Target: ADP-ribose pyrophosphatase YjhB (NUDIX family) from Kordiimonadaceae.

Target sequence: MRQDRDDRTAGEHPQNTIRPVLGVGAVALHDGKVLLIRRAKPPRKGEWSLPGGRVEPGETCRQAVIREVAEETGMTVRILRLIDVVDLIDHDTDGRLTYHYALADYEADVIGGTLTAASDALEAAFFDAAAAVHMPAAADTRRIIASVLKARGLLTDETEQTDGPTA

Starting minibinder sequence: MYEEFSKETKKELREFAKELLKEVDNDEEVMDEFIERVLEKIKKEFGKSAYEKVSNFFYNVLKIGGKEGAKRIAKKILKEAK

Modelled complex:
């Protein structure tokens, strides 16, 4: 289309300048164990979560999740499928948009690398199925991990009831 | 939720938010203190369940939005904790 379309919006800006921003996360597995990172910063400092972060300009979502896993954990992954997209949308009391984020979580297999916590992660580690479904504090994170583990036959109702990790 | 705090707590929350917006472009470490202070007020007033829900929301906002996410939290506080 012709460039003169851009002139039609030049003088008008939304009072709310918020645009949707996309993040990604990974449920990455190696030998039936789930890759998690331990957070360095609040909120939830010292708690375990999925590796992930913002999609940067010019990346596909798949490229972003591969990059984030490598940056935070040192691991190289192959992306298998999109698990879910979680919308993070909120408004103030006047009905104006205050946040608009989306988080796309992917299932992945670890295919290489050297486990090394870096970037904003204090630690990175693999957890067996019973531990992985209880370690993250966020209920949505636990649910997504559980769904992947059940689909792979690594979690049943009996193993889901186990209290935390094997020593 | 911020409009549900006591008048004194609302004043404290607005002070935290103003400090964040003033300083975060010069010193991003103020984000950590800001987030902790807000969450502590939520826990004290509304309990552990509210604390957990807001902590999860803030975690994702900051993971994706970083400094801009923190600014959005602060701006919402200033609007709602009047």

All structures and binding outcomes here are computed predictions, not laboratory measurements.

## Candidate 1: Y59R/L62F/K79Y

Y59R/L62F/K79Y is expected to be a much weaker binder than the starting design. Originally, the binder's Y59 in helix 3 lies against target R39 and hydrogen-bonds to S49, while its L62 only grazes target P42 and P43. In helix 4, K79 forms a salt bridge with target D94. The mutant cannot be placed reliably, and no single mutation can be blamed.

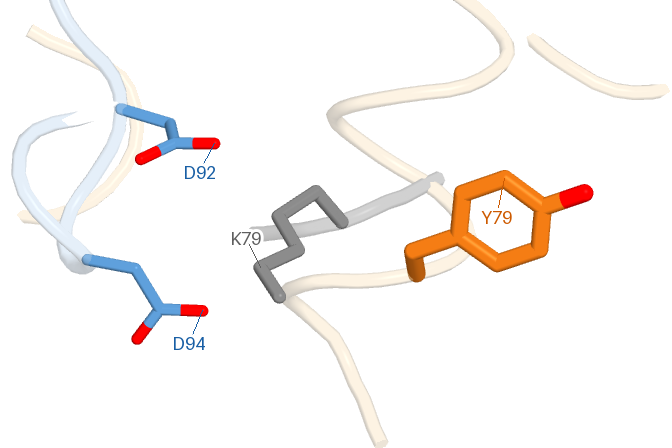
K79Y overlaid on the earlier pose, with the old side chain gray, the new one orange, and target D92 and D94 blue. Dashes in these pictures mark polar contacts in a single prediction; some don't hold up in repeat predictions, and the text doesn't count them.

## Candidate 2: E36P

With E36P, the modelled interaction gets far weaker. E36 in helix 2 rests on target P42, whereas proline finds no steady partner. The binder shifts, gaining hydrogen bonds from N56 to target D140 but losing the salt bridge from D32 to target K41 and the packing of I35 against target P42 and P43. Proline lacks a backbone NH and may distort the helix.

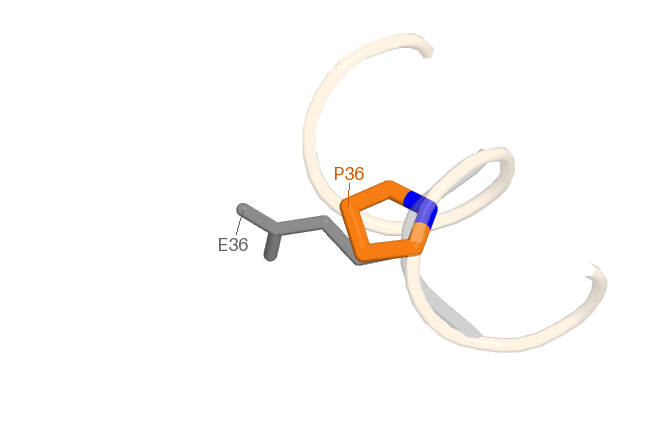
E36P, with the old binder overlaid on the new pose and no target residue near enough to draw.

## Candidate 3: D32E/F57Y/I64Y

D32E/F57Y/I64Y is disfavored by the calculation relative to the starting design. E32 keeps the salt bridge to target K41. In helix 3, Y57 gives up target L88 and hydrogen-bonds to D90, while Y64 trades target V21 for G53. Losing nonpolar contacts may outweigh the new hydrogen bond, though the mutations' effects cannot be separated.

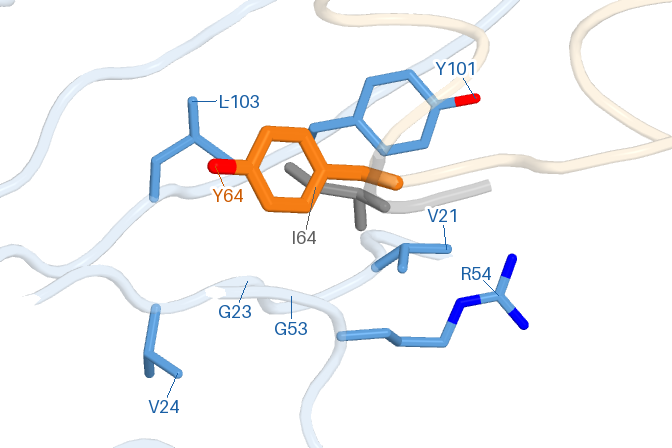
I64Y among target V21, G23, G53, Y101 and L103.

## Candidate 4: D32S

D32S makes the design much less likely to bind, by the model. The aspartate in helix 2 pairs with target K41 and touches P42, and the mutant has no dependable placement. Short, neutral serine is probably a poor match for this positively charged target loop.

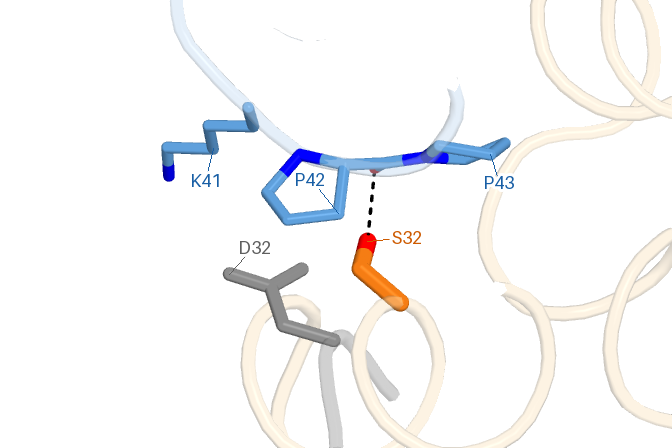
D32S beside target K41, P42 and P43.

## Candidate 5: E52F

The calculation strongly disfavors E52F. E52 in helix 3 holds target R44 through a salt bridge and a backbone hydrogen bond. The mutant's position is uncertain, but removing a negative charge beside the arginine is a plausible cause.

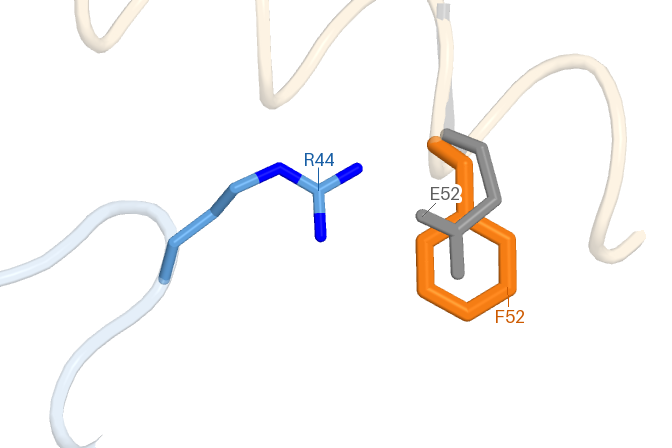
E52F overlaid on the earlier pose, next to target R44.

## Candidate 6: E80F

A far weaker binder is expected from E80F. Near the end of helix 4, E80 touches target T93 and hydrogen-bonds to its backbone. A phenyl ring cannot supply that bond, which may be why the model settles on no clear binding mode.

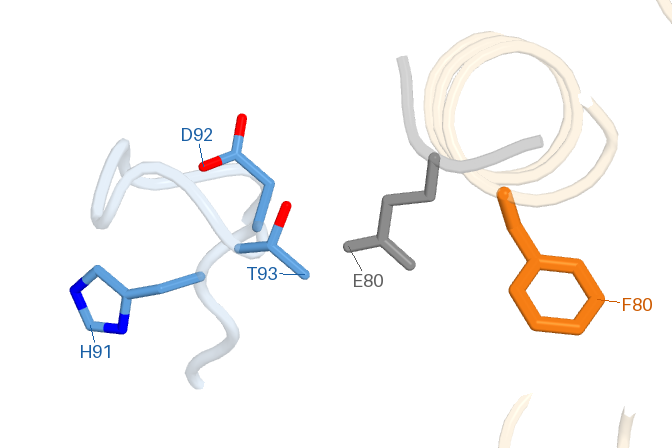
E80F near target H91, D92 and T93.

## Candidate 7: K76L

K76L greatly weakens the modelled interaction. K76 in helix 4 forms a salt bridge with target D90 and lies along T98 and Y99. Leucine offers hydrocarbon without charge, and the mutant is not docked convincingly, suggesting that the charge matters.

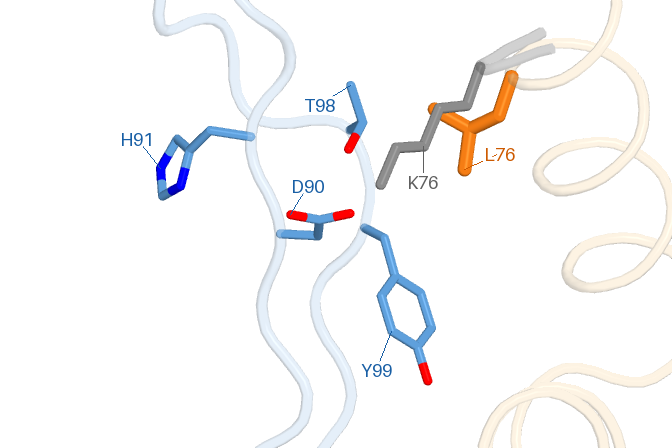
K76L with target D90, H91, T98 and Y99.

## Candidate 8: F58Q

F58Q leaves the modelled interaction about the same, so the starting design remains the running best. F58 in helix 3 sits against target P43, which glutamine only brushes. Binder L62 now packs against that proline and S55 hydrogen-bonds to target R44, perhaps making up the difference.

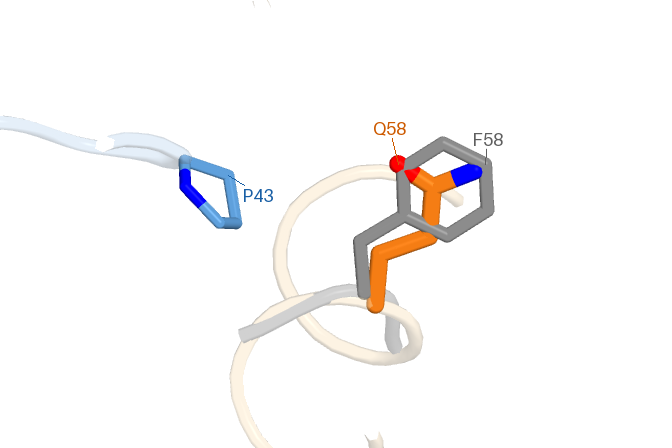
F58Q beside target P43.

## Candidate 9: N60L

N60L is expected to be a stronger binder and becomes the running best. Both side chains reach from helix 3 to L88 on a target strand. Since the partner is unchanged, the gain probably comes from chemistry: leucine suits a nonpolar neighbor better than an amide, which pays a price for leaving water.

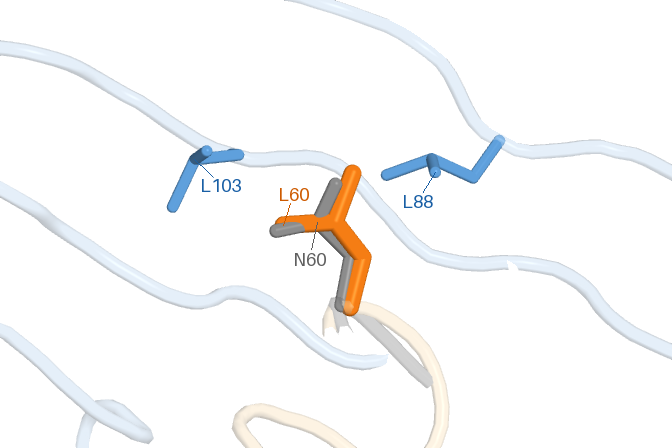
N60L with target L88 and L103.

## Candidate 10: K76F

Added to the N60L design, K76F is heavily disfavored by the calculation. The salt bridge to target D90 disappears, the ring makes no lasting contact, and binder K79 stops packing against target D92. As with K76L, the likely problem is the missing positive charge.

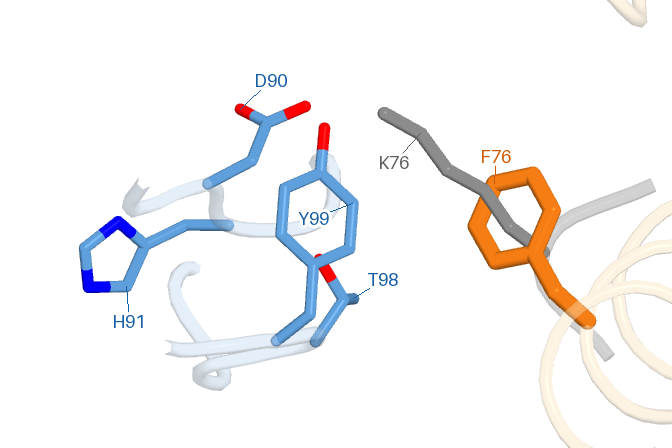
K76F near target D90, H91, T98 and Y99.

## Candidate 11: S55D/N56Y/F57W

With S55D/N56Y/F57W, the modelled interaction gets stronger, and all three join N60L in the running best. D55 turns a simple contact with target R44 into a salt bridge. Y56 leans on target D140, where asparagine touched A138. W57 stays against target Y99, adds a hydrogen bond to it, and contacts L88 in place of D90.

Helix 2 also changes its hold: E29 pairs with target K45 and M31 meets target P42, while D32 loses its salt bridge and I35 leaves the target's prolines. The gain cannot be assigned to any one mutation.

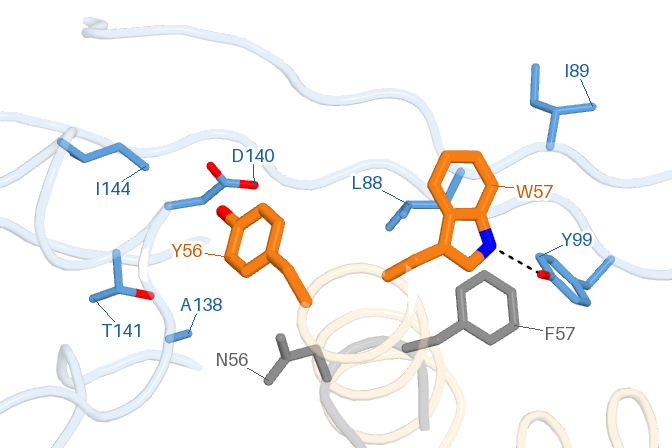
F57W and N56Y with target L88, Y99, A138 and D140.

## Candidate 12: Y56N

The reversion Y56N is favored by the calculation and gives a new running best. Asparagine keeps the contact with target D140 and adds hydrogen bonds to the backbone of A139 and D140. Elsewhere, binder G69 gains a backbone hydrogen bond to target Y101, and L60 exchanges target L103 for D140.

The small amide seems to suit the start of this target helix better than a ring. The previous gain therefore probably came from S55D, F57W or both.

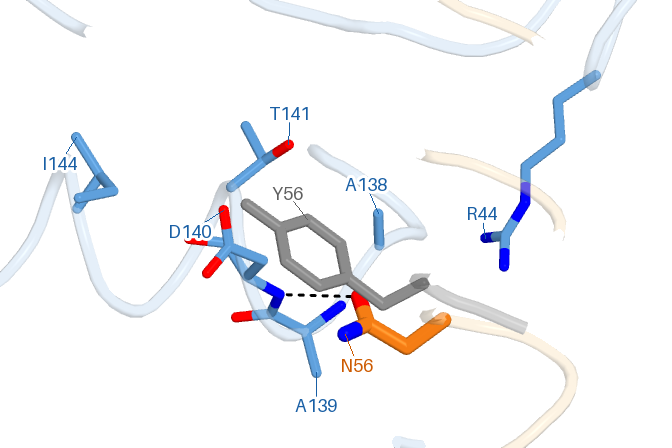
Y56N with target A138, A139, D140 and T141.

## Candidate 13: E80W

By the model, E80W is far less likely to bind than the running best. E80 still hydrogen-bonds to the backbone of target T93, and replacing it again leaves the binder without a reliable position. Both aromatic substitutions point to a need for a hydrogen-bond acceptor here, although their bulk could also hurt.

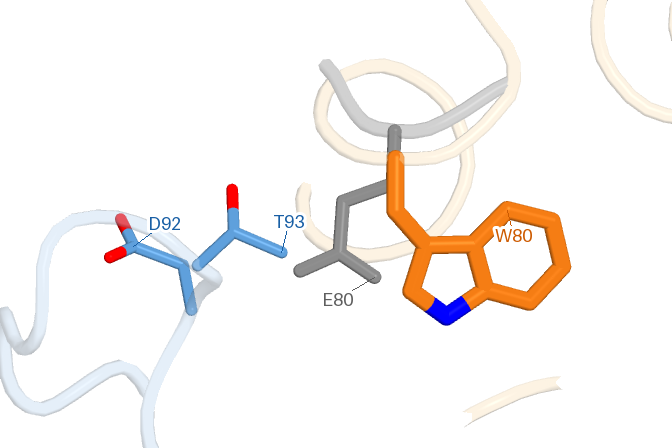
E80W overlaid on the earlier pose, near target D92 and T93.

## Candidate 14: I64F

I64F makes the modelled interaction much weaker. I64 nestles among target V21, G23, Y101 and L103. Phenylalanine keeps the backbone hydrogen bond to target R54 but, like tyrosine earlier, swaps V21 for G53. Binder L60 and V61 also lose their respective contacts with target D140 and L88. The pocket appears to fit a branched aliphatic side chain better than a larger, flat ring.

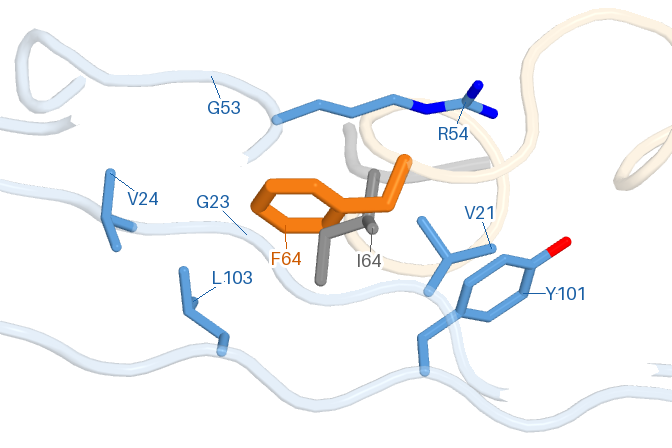
I64F among target V21, G23, G53, R54, Y101 and L103.

## Candidate 15: E3N

The calculation is essentially indifferent to E3N, which is not kept. This binder loop position only skims target T93 with either side chain, so its charge probably matters little.

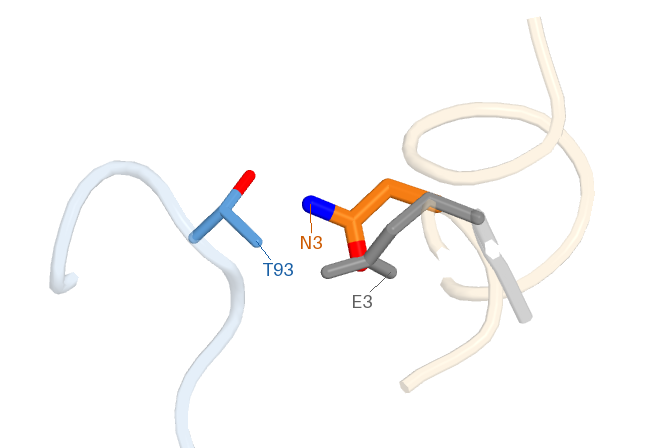
E3N near target T93.

## Candidate 16: R72Q

R72Q is expected to bind about as well as the running best and is not carried forward. R72 in helix 4 touches target I18 and Y99 and hydrogen-bonds to the backbone of T98. Glutamine keeps the Y99 contact and bonds to target Y101 instead, apparently an even trade.

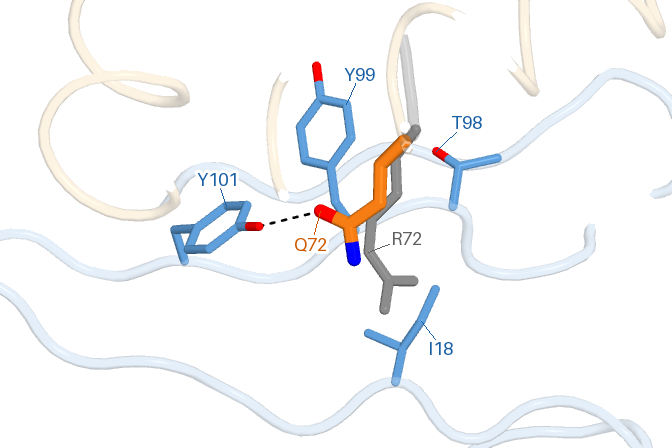
R72Q with target I18, T98, Y99 and Y101.

## The resulting design

The best design overall is candidate 12, which carries S55D/F57W/N60L and is expected to be a much stronger binder than the start, with a confidently predicted interface.

Final sequence: MYEEFSKETKKELREFAKELLKEVDNDEEVMDEFIERVLEKIKKEFGKSAYEKVDNWFYLVLKIGGKEGAKRIAKKILKEAK

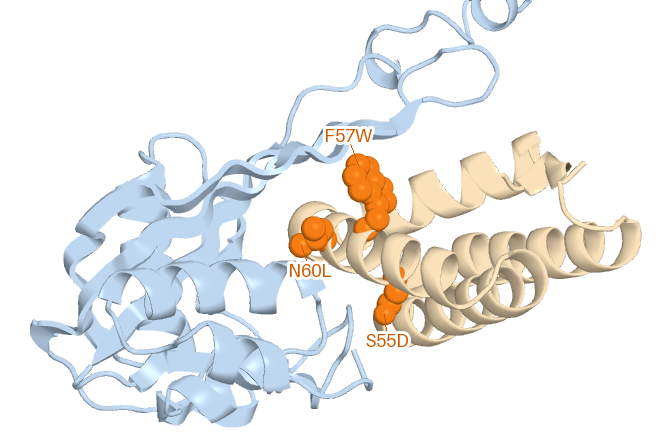
The final complex, with the target pale blue, the binder pale orange, and the S55D/F57W/N60L side chains as orange spheres.

## What the target wants

The predictions favor a nonpolar face on binder helix 3, laid across the target's strands. L60, W57 and V61 cover the patch formed by target L88, Y99 and Y101, while I64 fits beside target V21 and G23. Single mutations support leucine over asparagine at 60 and isoleucine over phenylalanine at 64. The evidence for W57, as for D55, comes only from a combined change.

Around that core, the predictions favor matched polar groups. Acidic binder residues belong near the target's K41–K45 loop: D32 and E52 in the starting design, and E29, D32 and D55 in the final one. Binder K76 and K79 meet the target's acidic D90, D92 and D94. The binder's N56 and E80 hydrogen-bond to target backbone, and its Y59 to target S49. Binder positions 3, 58 and 72 tolerate the amides tried.

The model argues against proline at binder position 36, aromatic rings at 56, 64 or 80, and neutral replacements for the salt-bridging residues at 32, 52 and 76. Added hydrophobicity is favored where it meets nonpolar surface and fits, and disfavored where it displaces a well-placed charge.